Designing a nanobody against the protease Prp

Our target is Prp, a ribosomal processing cysteine protease from a Clostridiales bacterium. The site we are looking at lies where a helix runs beside the C-terminal strand, and takes in neighbouring loop and strand residues.

Here is the target: MTKIKIFKNCDNIVGVECSGHTGYSNLGNDILCASLSSIVQACYLGLTRVLNIDAKLKRLDDDGYIKFELPKNIDETKLNQSQILFETLVESIKDLCKGYSKYISMEVIE

And here is the starting nanobody: EVQLVESGGGLVQPGGSLRLSCAASGFTVDDYAMAWFRQAPGKEREGVSGIYGGGLMLYYADSVKGRFTISSDNAKNTVYLQMNSLRPEDTAVYYCARNTGSSTYMNRVEYVDYWGKGTLVTVSS

Every structure and outcome here comes from computer prediction, with nothing measured at the bench. Residues are numbered sequentially along each chain, without an antibody numbering scheme.

At the start, the binder's CDR2 lies along the target strand, with its L56 and L58 making backbone hydrogen bonds there. Binder Y52 rests against target K94, and framework residue K65 forms a salt bridge with target E107. CDR3 reaches from the helix across to target K8 and D11. This design is our first lead.

Round 1. We begin in CDR3 with N99S, replacing an asparagine that has no lasting contact with the target. The variant is a better predicted binder and becomes the current lead. Serine makes no lasting contact either, so the interface doesn't explain the gain, though a smaller residue may help the loop settle.

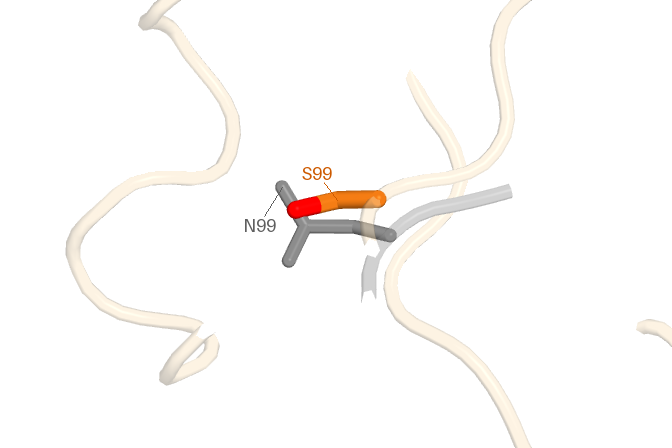
Binder edit N99S, with the old side chain gray and the new one orange; target residues, blue in the close-ups, are too distant to appear here. In every panel, a dashed line is a polar contact in that particular model; the text goes by what most predictions agree on, which may be fewer bonds.

Round 2. Further along CDR3, S102L replaces a serine that hydrogen bonds to E87 on the target helix. This is predicted to weaken binding greatly, and we keep serine. The variant has no reliable placement on the target, so we can't read its contacts. Perhaps the loop, as it stands, has trouble accommodating a larger side chain.

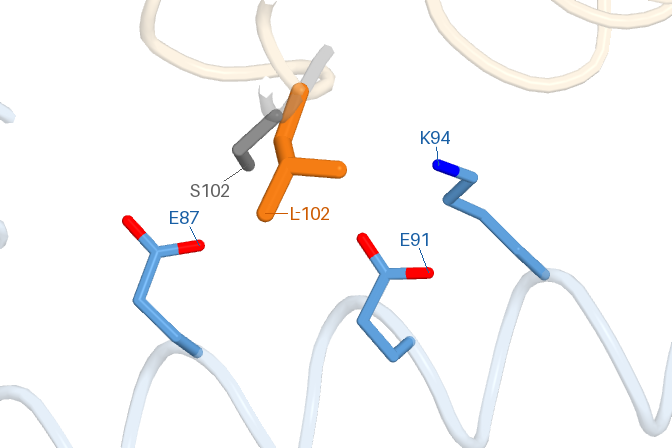
S102L, overlaid on the earlier design's pose, beside target E87, E91 and K94.

Round 3. Now to CDR2, and L56M. The leucine sits against target K94 and C97 while its backbone hydrogen bonds to that of target M106. We get a far poorer predicted binder, with no dependable bound structure. Methionine is similarly hydrophobic, which suggests that leucine's branched shape matters.

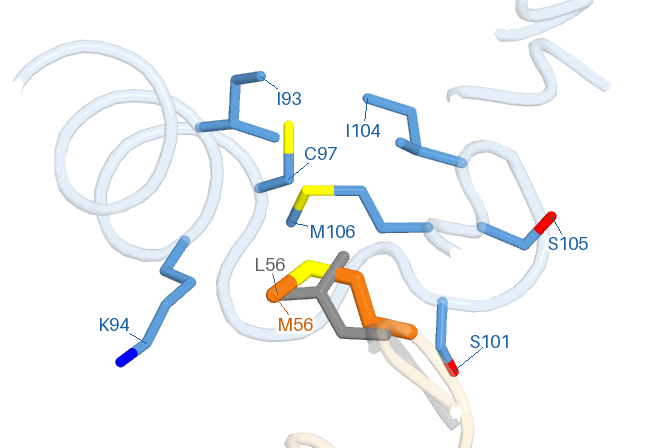
L56M among target residues including K94, C97 and M106.

Round 4. Y105W changes a CDR3 tyrosine that lies against target D11 and hydrogen bonds to its backbone. Predicted binding weakens sharply, and the arrangement of the complex becomes uncertain. Tryptophan is bulkier and lacks the hydroxyl, so it may be unable to meet that target loop in the same way.

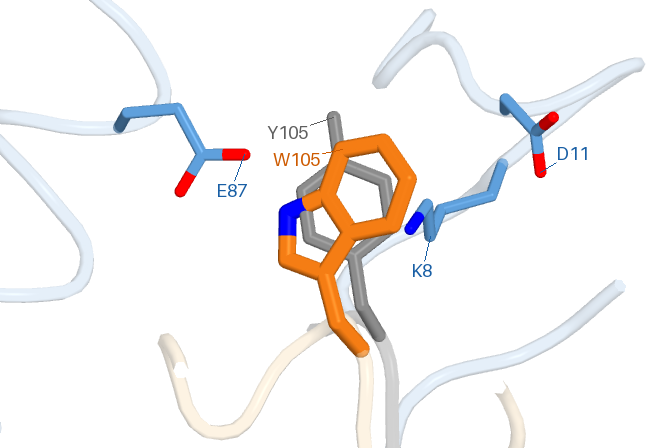
Y105W with target K8, D11 and E87.

Round 5. With L56Y, we put an aromatic ring where leucine meets target K94 and C97. The result is a much poorer predicted binder that finds no settled position. A plausible reading is that the ring is too large for the space between helix and strand.

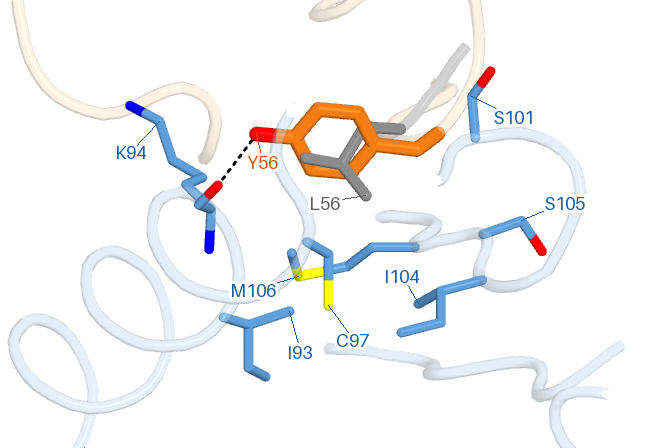
L56Y near target K94, C97, I104 and M106.

Round 6. R108N removes the CDR3 arginine that forms a salt bridge with target D11. The edit is predicted to weaken binding severely, leaving no trustworthy contacts to inspect. Asparagine is short and neutral, so it probably offers neither the reach nor the charge that suits the aspartate.

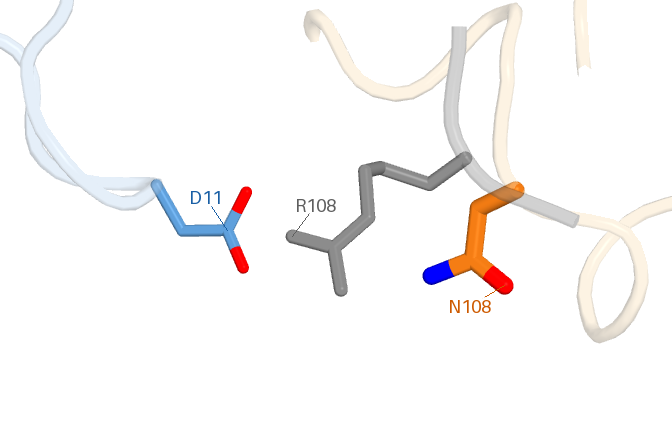
R108N and target D11.

Round 7. L56F tries a ring without a hydroxyl in place of the leucine beside target K94 and C97. It is a far poorer predicted binder than the current lead, and its placement is unresolved. Since phenylalanine fares like tyrosine, the hydroxyl alone is unlikely to have been the trouble. Size or shape is a better guess.

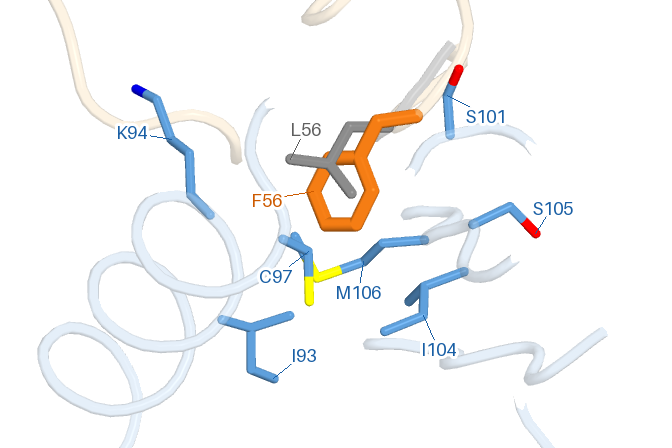
L56F with target I93, K94, C97 and M106 among its neighbours.

Round 8. S102D puts a negative charge in place of the binder serine that hydrogen bonds to target E87. Predicted binding is essentially unchanged, and the current lead stays. The aspartate sits near the like charges of target E87 and E91, while binder T104 loses its hydrogen bond to E87 and gains contact with target V108. These shifts may offset one another, and the serine's hydrogen bond appears dispensable.

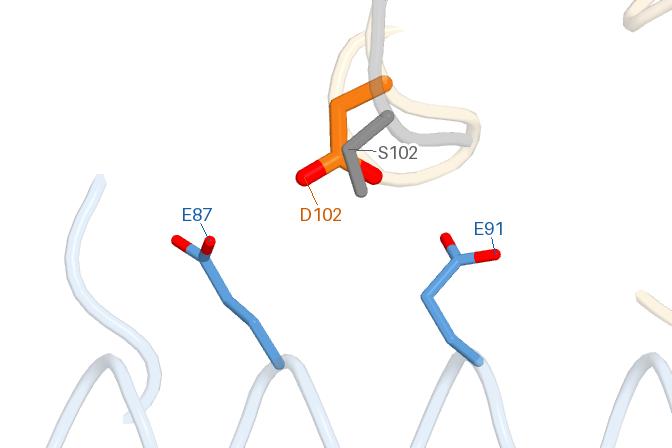
S102D next to target E87 and E91.

Round 9. L56S trades the leucine against target K94 and C97 for a small polar residue. This is predicted to weaken binding drastically, and no clear binding mode emerges. Serine could in principle keep the backbone hydrogen bond, so the likely loss is the nonpolar bulk that supports it.

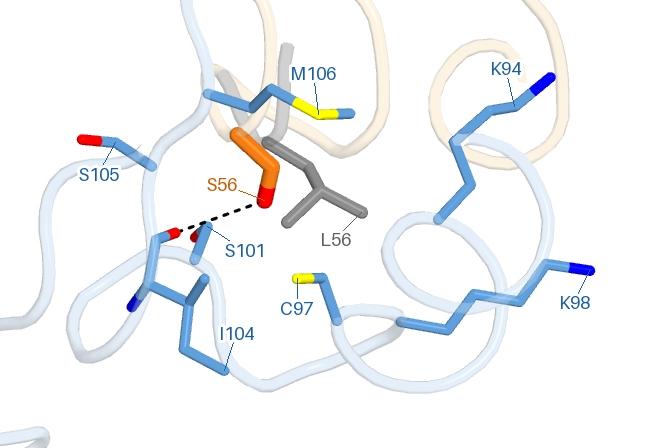
L56S in view of target K94, C97, K98 and M106.

Round 10. Next door in CDR2, G55S adds a side chain to a glycine that only grazes target S101 and S105. The variant is a poorer predicted binder, so glycine stays. Serine brushes the same residues just as lightly, which leaves the drop unexplained by contacts. The loop may need a backbone conformation that glycine adopts more easily.

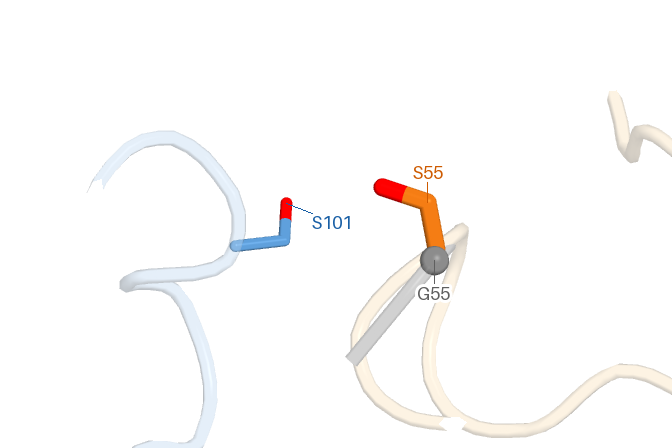
G55S beside target S101.

Round 11. In CDR3, S103A takes the hydroxyl off a serine that hydrogen bonds to target K94. Predicted binding falls steeply, and the nanobody can no longer be placed with confidence. With so small a chemical change, the natural inference is that the link to the lysine helps hold CDR3 on the helix.

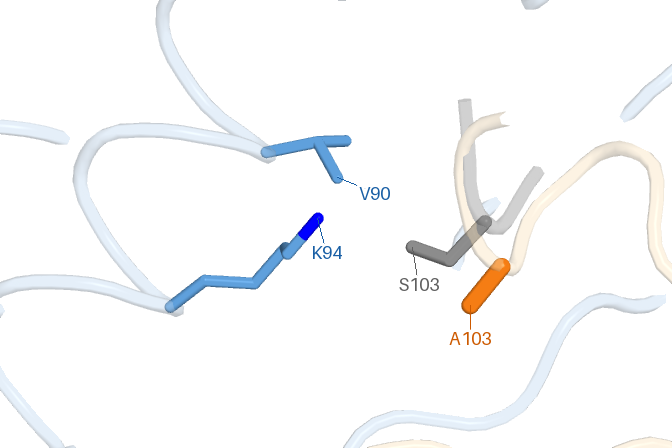
S103A with target V90 and K94.

Round 12. Next is T104I. This CDR3 threonine touches target K8 and V90, hydrogen bonds to target E87, and has a backbone hydrogen bond with K8. The edit is predicted to weaken binding and is set aside. Isoleucine keeps the backbone bond and lies against target I13, E87 and V90. Binder S102 loses its hydrogen bond to E87, while binder Y105 gains one and packs there. Round 8 tolerated the loss of threonine's bond to E87, so the cost here may come from extra bulk rearranging the loop.

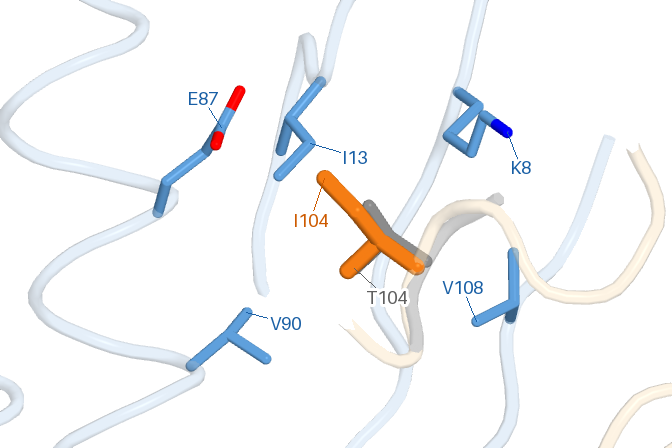
T104I surrounded by target K8, I13, E87, V90 and V108.

Round 13. L56A trims the leucine that meets target K94 and C97 down to a methyl group. This gives a much poorer predicted binder, without a reliable docked structure. Alanine is nonpolar, but presumably too short to fill the space leucine occupies.

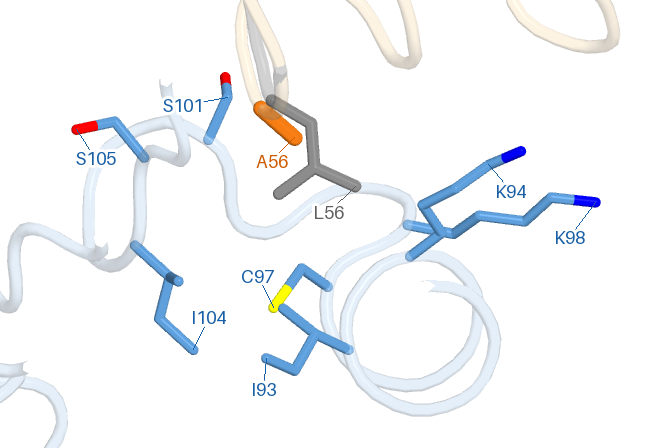
L56A near target K94, C97 and I104.

Round 14. L56W brings the largest side chain to that same contact with target K94 and C97. Binding is predicted to be far weaker, and the bound arrangement is again uncertain. Smaller, larger and more flexible replacements have all fared badly, which points to a close fit around leucine.

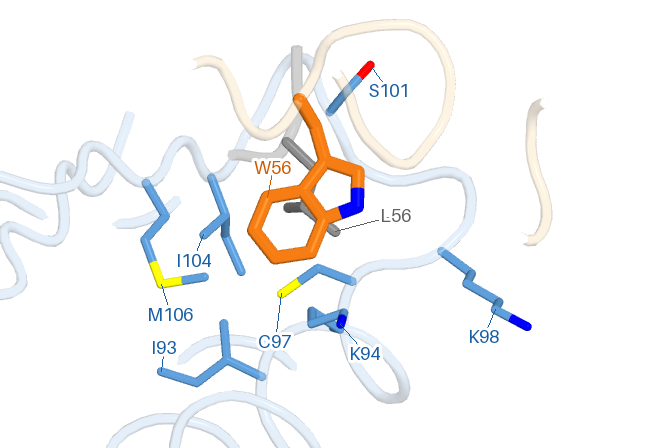
L56W alongside target I93, K94, C97 and M106.

Round 15. E110G replaces the binder's own E110, a CDR3 glutamate with no persistent target contact. The edit is predicted to strengthen binding, and it joins N99S in the current lead. Glycine has no persistent contact either, so we can only speculate. It may free the loop's backbone, or removing a negative charge may help near an acidic stretch of the target.

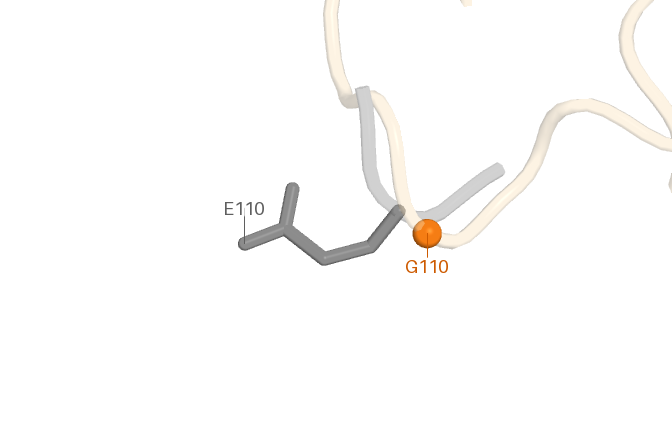
Binder edit E110G, with no target residue near enough to show.

Round 16. On this background we try S102L, again replacing the serine that hydrogen bonds to target E87. This time it is a better predicted binder and becomes the current lead. Leucine rests against E87, while binder T104 gains packing with E87 and gives up its packing with target K8. The only difference from the variant in round 2 is the binder's E110G, so that edit changes how leucine fares, possibly by letting the loop adjust around it.

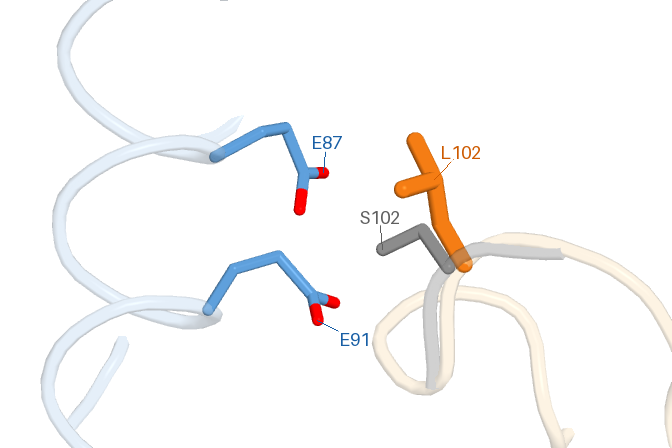
S102L with target E87 and E91.

Round 17. Back in CDR2, M57E replaces a methionine nestled against target V90 and M106. The variant is a far poorer predicted binder, with no well-defined complex, and methionine stays. Those target side chains are hydrophobic, and burying a charged carboxylate against them is probably costly.

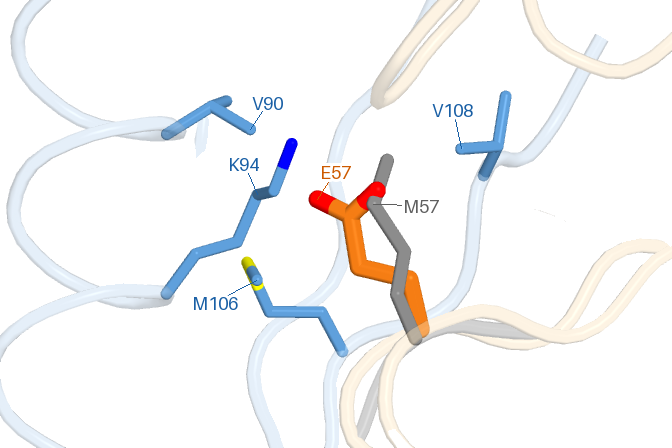
M57E, superimposed on the earlier design's pose, with target V90, K94, M106 and V108.

Round 18. Y59R exchanges the CDR2 tyrosine that lies against target V108 for arginine. We see a large loss in predicted binding, and the new contacts can't be assigned reliably. A flat ring likely covers the valine better than a flexible, charged side chain does.

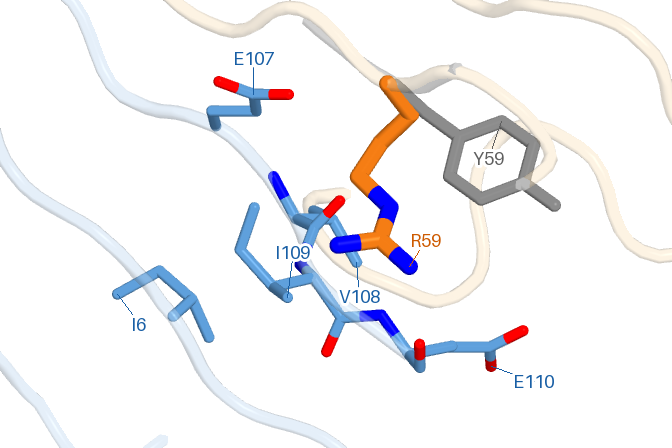
Y59R, placed on the earlier design's pose, near target E107, V108 and I109.

Round 19. L58E alters the CDR2 leucine whose backbone hydrogen bonds to the backbones of target M106 and V108. It is predicted to weaken binding greatly, and no convincing complex remains. Backbone contacts alone don't explain this, since glutamate has the same main chain. It may favor the strand conformation less, or its charge may be unwelcome near target E107.

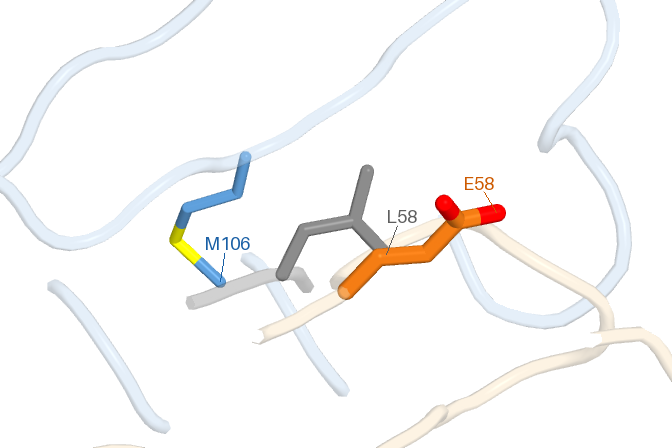
L58E beside target M106.

The best design overall is the lead from round 16, carrying N99S, S102L and E110G. It is a far better predicted binder than the starting nanobody, and its interface is modelled with confidence.

Here is its sequence: EVQLVESGGGLVQPGGSLRLSCAASGFTVDDYAMAWFRQAPGKEREGVSGIYGGGLMLYYADSVKGRFTISSDNAKNTVYLQMNSLRPEDTAVYYCARSTGLSTYMNRVGYVDYWGKGTLVTVSS

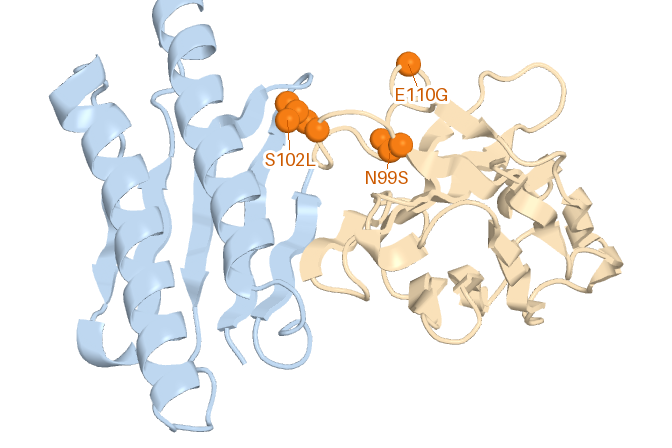
The whole final complex, with the target pale blue, the binder pale orange and the side chains changed from the start shown as orange spheres.

So what does this target want from a binder? The predictions favor a CDR2 that pairs backbone to backbone with target M106 and V108, supported by hydrophobic side chains. On the binder, that means leucine specifically at 56, methionine at 57 against target V90 and M106, leucine at 58, and tyrosine at 59 over target V108, with glycine preferred at 55. Binder Y52 and K65 keep their contacts too, though neither is tested by an edit.

In CDR3, the predictions favor well-placed polar groups: serine at 103 for target K94, threonine at 104 between target K8 and E87, and tyrosine at 105 and arginine at 108 for target D11. In the final model, that arginine also pairs with target E110. Away from direct contact, small residues do better at binder positions 99 and 110, and leucine at 102 helps once glycine is at 110.

The predictions argue against reshaping the binder's L56, putting charges at 57 through 59, or stripping the polar groups that meet target K94 and D11. They also favor judging each CDR3 edit together with the rest of its loop, because the same side chain can hurt in one background and help in another.